Researcher: The target is protein-N(pi)-phosphohistidine--D-fructose phosphotransferase, possibly just one domain of it, and the site is a mostly helical surface with an adjoining loop. The binder is a nanobody, numbered sequentially rather than by an antibody scheme.

Target sequence: MKIVGVAACITGVAHTYMAQEAIEQECKKRGYDVKVETQGGMGIENELSEDEIAEADVVILAIAIGIEGVERFEDKEDAGLVISLNPAEVVRDPAAIIDRAEKLAS

Starting nanobody: QVQLQESGGGLVQAGGSLRLSCKASGIVFLIKYTTWYRQAPGKERELVALILPDGDGATVDSVKGRFTISRDNVQNTVYLEMNNLKPEDTAVYYCNARLFGSTETYWGQGTQVTVSS

In silico complex, binder last:
Amino acid sequence: MKIVGVAACITGVAHTYMAQEAIEQECKKRGYDVKVETQGGMGIENELSEDEIAEADVVILAIAIGIEGVERFEDKEDAGLVISLNPAEVVRDPAAIIDRAEKLAS
Amino acid sequence: QVQLQESGGGLVQAGGSLRLSCKASGIVFLIKYTTWYRQAPGKERELVALILPDGDGATVDSVKGRFTISRDNVQNTVYLEMNNLKPEDTAVYYCNARLFGSTETYWGQGTQVTVSS
Repeated sequence: MKIVGVAACITGVAHTYMAQEAIEQECKKRGYDVKVETQGGMGIENELSEDEIAEADVVILAIAIGIEGVERFEDKEDAGLVISLNPAEVVRDPAAIIDRAEKLAS
Repeated sequence: QVQLQESGGGLVQAGGSLRLSCKASGIVFLIKYTTWYRQAPGKERELVALILPDGDGATVDSVKGRFTISRDNVQNTVYLEMNNLKPEDTAVYYCNARLFGSTETYWGQGTQVTVSS
């Protein structure tokens, strides 16, 4: 399974990385391919390409603010393959979020 | 590569304090961030705190105000200061390092924290 995501948090870079870390570690534990872009005080890091988004089975938007380039996910949104939630939710229970992703991709 | 060694765990009564240490060795200049996790018996490993090389760090909401993460870059050591400990904080605490340019992470062996009532 291939998962891509974006993490963007109001409170700072460390909180943004916590959301990225939570998604990536759960995906690695399950043997999934994962790439999480971050947007915040350091700008855009680990940016998702069009091909990476197109190849993904599910998109996770762990965001508390508006992000640059949200239109990149329109096709996945139209297909019902996007999970949107606050960064704190994914940090609290990453297994539940990846379980939701598995159900969407099935 | 990077190797991590945790220390500072032990048995403490509720309301007490402990300071955990995570000493890094190897190619430490490639560390993008260091994370503390914990795993209670029968539970999944959960994220507790994260710190960047410049000292910018954060904790999860469940320990906010009780736990503080910090670092000493001369000794390549990350600390988790745990105050007002509760029985639910009982777990094995692990540190983890994420490197720049890699999805690989490196784990320490863990240190046991036991909080008695």

Modeller: The structures and every verdict on binding come from computation, not measurement.

Researcher: In the nanobody's CDR2, Leu50 rests against target Ala14, Tyr17 and Met18. What does Leu50Val do?

Modeller: Predicted binding is reduced. Valine keeps only Met18, probably because it is too short to span this hydrophobic patch.

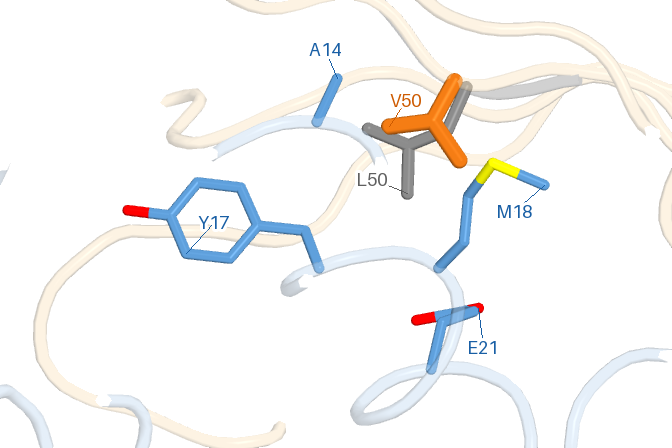
Leu50Val near target Ala14, Tyr17 and Met18, with the old side chain gray, the new one orange and target residues blue. Throughout, dashed lines are the polar contacts of just the one model drawn; the text follows the consensus of the predictions, so the two can differ.

Researcher: Ala58, also in CDR2, lies against target His15. What about Ala58Lys?

Modeller: It reduces predicted binding. Lysine reaches Met18 as well as His15, but a long, charged side chain may be costly to fit there.

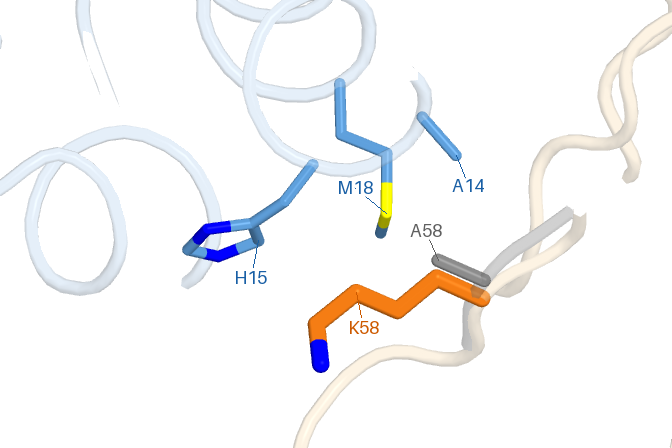
Ala58Lys with target Ala14, His15 and Met18.

Researcher: Thr105 in CDR3 hydrogen-bonds to target Gln25. How does Thr105Tyr fare?

Modeller: Predicted binding is essentially unchanged, so threonine stays. Tyrosine hydrogen-bonds to Glu21 and Glu24 and leans on Glu21 and Gln25, perhaps only offsetting the lost bond.

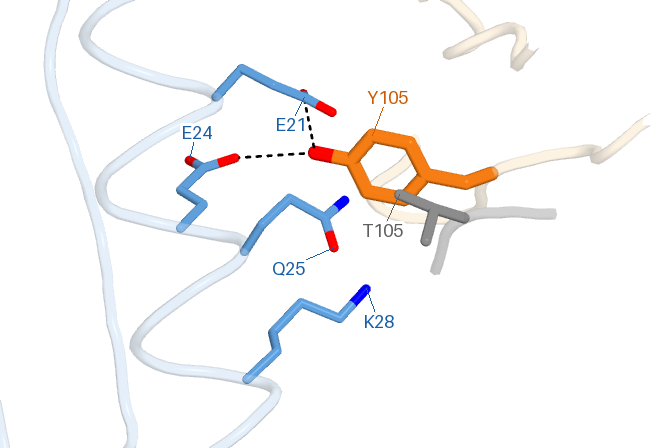
Thr105Tyr with target Glu21, Glu24, Gln25 and Lys28.

Researcher: Back at Leu50, over target Ala14, Tyr17 and Met18, what happens with Leu50Pro?

Modeller: Predicted binding is sharply reduced, and the complex cannot be modelled reliably. Proline lacks leucine's reach and a backbone NH, so it may disturb the nanobody's strand too.

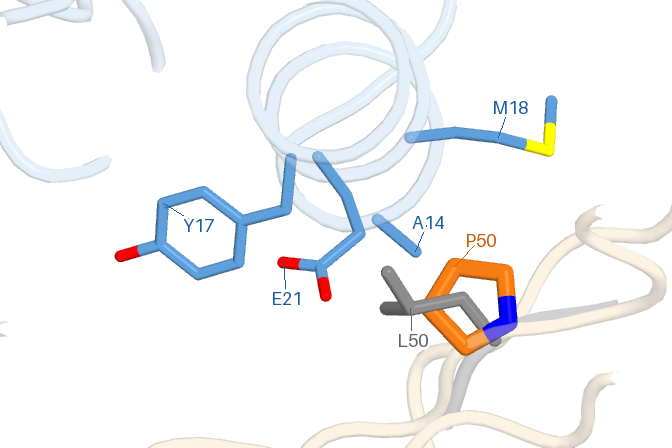
Leu50Pro with target Ala14, Tyr17 and Met18.

Researcher: Arg98 in CDR3 forms a salt bridge with target Glu24. And Arg98Asn?

Modeller: That leaves predicted binding about unchanged. Asparagine only grazes Glu21. Nanobody Tyr33 and Leu47 stop packing against Glu21, while its Glu44 gains packing with target Lys29. The Glu24 bridge seems dispensable, though arginine stays.

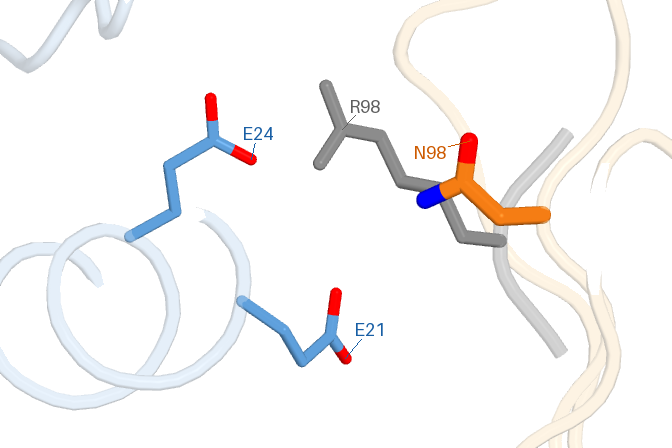
Arg98Asn with target Glu21 and Glu24.

Researcher: Its neighbour Leu99 makes no consistent contact with the target. Does Leu99Met matter?

Modeller: Predicted binding is effectively unchanged. Methionine finds no lasting partner either, which probably explains it.

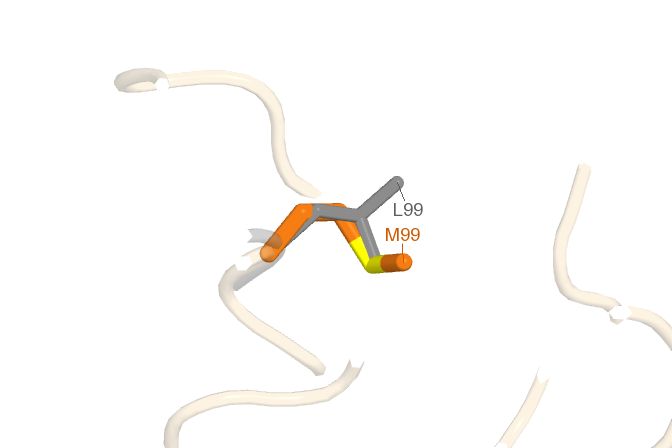
Leu99Met, with no target residue close enough to draw.

Researcher: Consider Tyr33Phe/Asp56Asn/Gly57Ser/Thr59Arg. Tyr33 in CDR1 sits against target Tyr17 and Glu21 and hydrogen-bonds to the latter. In CDR2, Asp56 brushes Val13 and Ala14, Gly57 brushes Ala14, and Thr59 brushes His15 and Met18.

Modeller: Together they leave predicted binding roughly unchanged, and none is kept. Phenylalanine retains the packing without the hydrogen bond, and the other three stay marginal. Nanobody Ala58 gains Met18 and Arg98 bridges to Glu21, so either the hydroxyl matters little or these gains compensate.

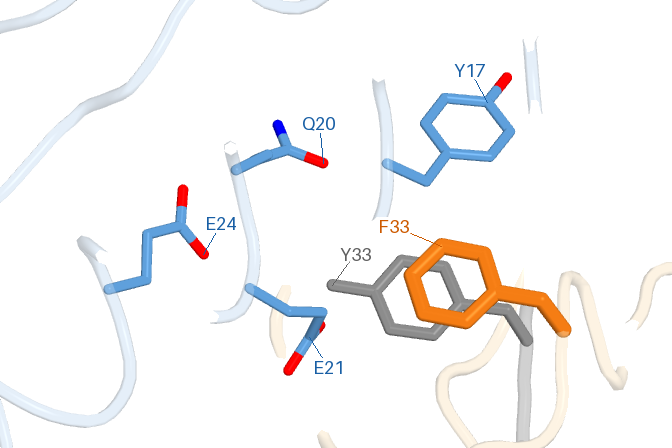
Tyr33Phe with target Tyr17, Gln20, Glu21 and Glu24.

Researcher: What about Tyr33Ile/Leu52Tyr/Asp56Glu/Thr103Ile? Tyr33 holds target Tyr17 and Glu21, and Leu52 in CDR2 covers Val13, Ala14 and Tyr17. Asp56 skims Val13 and Ala14, and Thr103 in CDR3 makes a backbone hydrogen bond with Lys28.

Modeller: This variant greatly reduces predicted binding and has no trustworthy bound arrangement. Losing the ring at 33 or crowding position 52 could be responsible, but no substitution is isolated.

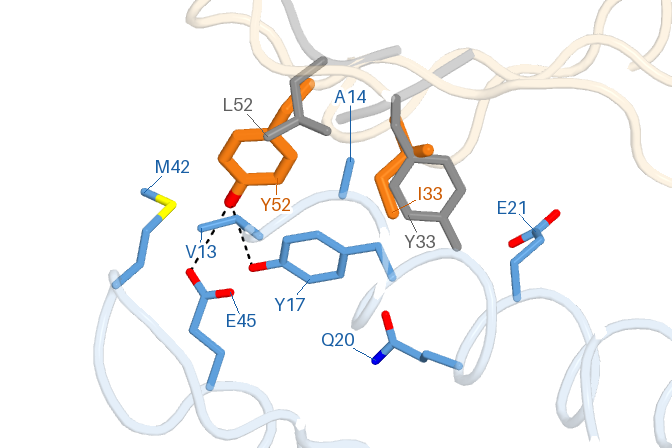
Leu52Tyr and Tyr33Ile with target residues including Val13, Ala14, Tyr17 and Glu21.

Researcher: And Leu50Tyr, replacing the leucine that meets target Ala14, Tyr17 and Met18?

Modeller: Predicted binding is heavily reduced, again without a dependable complex. The ring is probably too bulky. With valine and proline, this suggests a space closely matched to leucine.

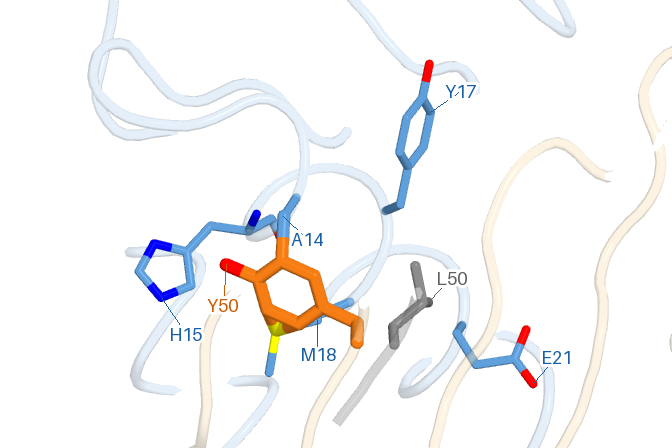
Leu50Tyr with target Ala14, His15, Tyr17 and Met18.

Researcher: Glu104 in CDR3 only just reaches target Lys28. What does Glu104Asp do?

Modeller: Predicted binding remains practically unchanged. Aspartate keeps the charge and the faint contact, so little seems to depend on length here.

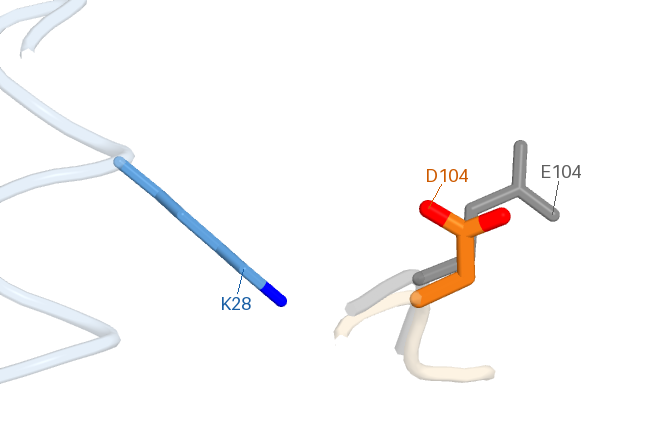
Glu104Asp with target Lys28.

Researcher: Take Asp56Glu/Gly57Ser/Ala58Gly/Thr103Ile. Asp56 grazes target Val13 and Ala14, Gly57 grazes Ala14, Ala58 rests on His15, and Thr103 has its backbone bond with Lys28.

Modeller: Predicted binding is improved, making this the best design so far. Glu56 packs against Val13 and Ala14 and hydrogen-bonds to their backbone. They lie at the start of a helix, where free NH groups suit a carboxylate. Ile103 keeps the backbone bond and adds packing against Glu24 and Lys28, while Ser57 and Gly58 make only light contact. The credit cannot be divided. Still, Glu56 and Ile103 are tolerated here, which points to Tyr33Ile or Leu52Tyr in the earlier loss.

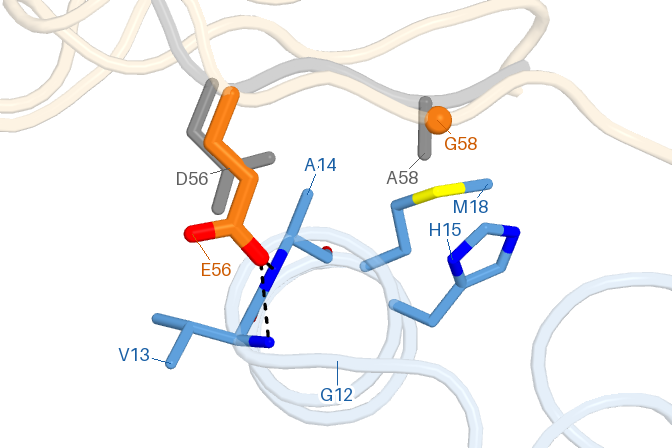
Asp56Glu and Ala58Gly with target Gly12, Val13, Ala14, His15 and Met18.

Researcher: In that design, Leu52 contacts target Ala14 and Tyr17. What about Leu52Val?

Modeller: Predicted binding is about unchanged, so leucine stays. Valine keeps Tyr17 and gives up Ala14, suggesting that this second contact contributes little.

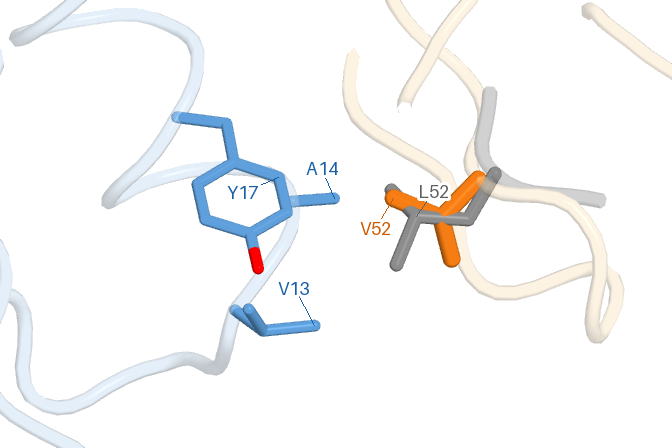
Leu52Val with target Val13, Ala14 and Tyr17.

Researcher: And Leu52Ile, starting from the same contacts with Ala14 and Tyr17?

Modeller: This improves predicted binding and becomes the best design so far. Like valine, isoleucine packs only against Tyr17, so the contacts don't explain the gain. Its branching and extra carbon may give a snugger fit.

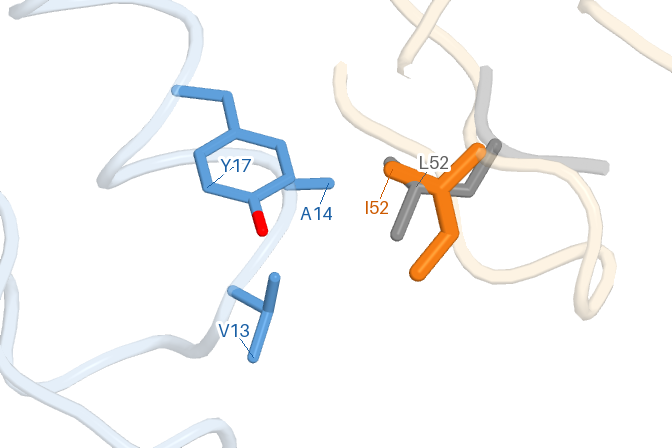
Leu52Ile with target Val13, Ala14 and Tyr17.

Researcher: Asn96, at the base of CDR3, lightly touches target Glu21 and Gln25. How does Asn96Thr compare?

Modeller: Predicted binding is improved, and the substitution carries forward. Threonine has no persistent target contact, but nanobody Lys32 now hydrogen-bonds to Gln20, Ile52 reaches Val13 and Glu56 reaches Gly12. The effect looks indirect, perhaps a subtle reseating of the nanobody.

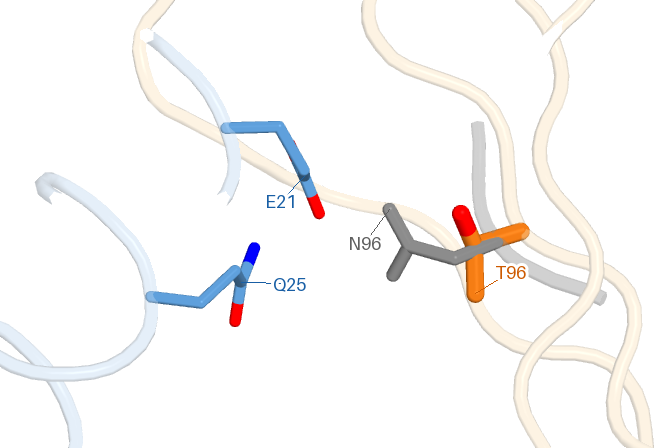
Asn96Thr with target Glu21 and Gln25.

Researcher: Ile52 now lies against target Val13 and Tyr17. What happens with Ile52Ala?

Modeller: Against the best design so far, predicted binding is reduced. Alanine keeps Tyr17 but loses Val13, and probably fills too little space.

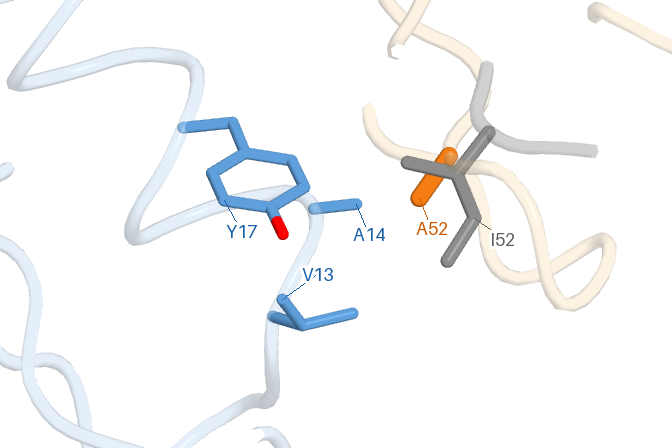
Ile52Ala with target Val13, Ala14 and Tyr17.

Researcher: What of Ile52Leu/Gly58Ala/Thr96Asn/Phe100Lys? Ile52 meets target Val13 and Tyr17, and Gly58 skims Ala14, His15 and Met18. Thr96 and Phe100 in CDR3 have no regular contact.

Modeller: The combination reduces predicted binding. Leu52 trades Val13 for Ala14, Ala58 presses against glycine's three neighbours, Asn96 brushes Glu21 and Gln25, and Lys100 finds no steady partner. Three nanobody contacts disappear: Lys32 with Gln20, Glu56 with Gly12, and Asp61's salt bridge with Arg92. Undoing the gains at 52 and 96 is a plausible cause, though the other two substitutions may contribute.

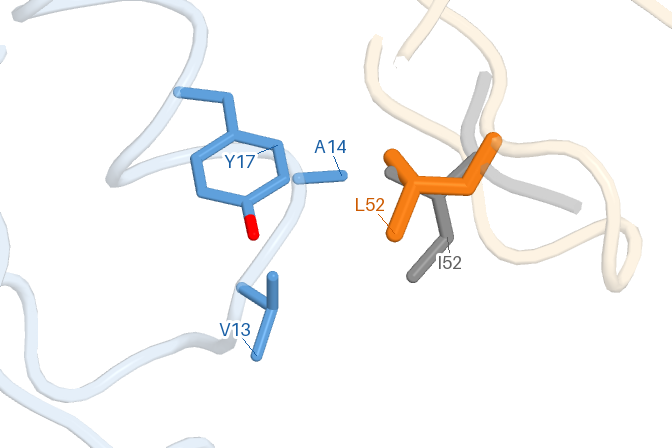
Ile52Leu with target Val13, Ala14 and Tyr17.

Researcher: Ser57 makes glancing contact with target Ala14 and His15. And Ser57Ala?

Modeller: Predicted binding is virtually unchanged, and serine stays. Alanine grazes the same pair, so the hydroxyl seems unimportant.

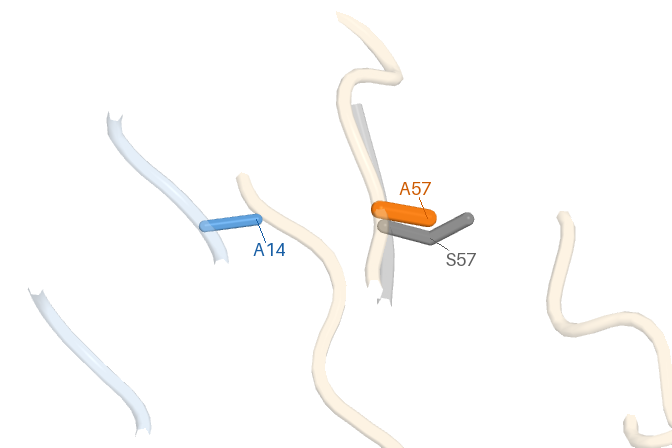
Ser57Ala with target Ala14.

Researcher: Which design is best overall?

Modeller: The one carrying Leu52Ile/Asp56Glu/Gly57Ser/Ala58Gly/Asn96Thr/Thr103Ile. Its predicted binding is greatly improved over the start, and its interface is modelled with confidence.

Final nanobody: QVQLQESGGGLVQAGGSLRLSCKASGIVFLIKYTTWYRQAPGKERELVALIIPDGESGTVDSVKGRFTISRDNVQNTVYLEMNNLKPEDTAVYYCTARLFGSIETYWGQGTQVTVSS

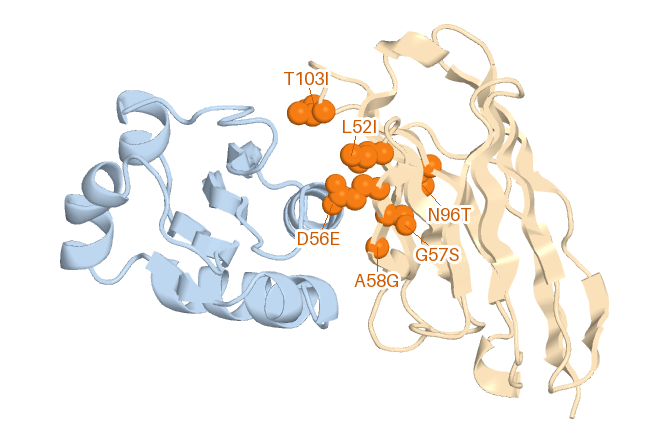
The final complex, with the target pale blue, the nanobody pale orange and side chains that differ from the start as orange spheres.

Researcher: So what does this target want from a binder?

Modeller: The predictions favor well-fitted aliphatic side chains over target Val13, Ala14, Tyr17 and Met18: leucine at nanobody position 50 and isoleucine at 52. They also favor threonine at 96 and, as a group, glutamate at 56 for the helix's exposed backbone, small residues at 57 and 58, and isoleucine at 103 against Lys28.

Around that core, an aromatic ring at 33 meets Tyr17 and Glu21, and Lys32 bonds to Gln20. The framework contributes Tyr37 at Glu21, Leu47 at Met18, and salt bridges from Glu44 to Lys29 and Asp61 to Arg92, although none of these four positions is varied. Positions 57, 98, 99, 104 and 105 tolerate the substitutions tried.

The predictions argue against valine, proline or tyrosine at 50, alanine at 52 and lysine at 58, and suggest caution with isoleucine at 33 alongside tyrosine at 52.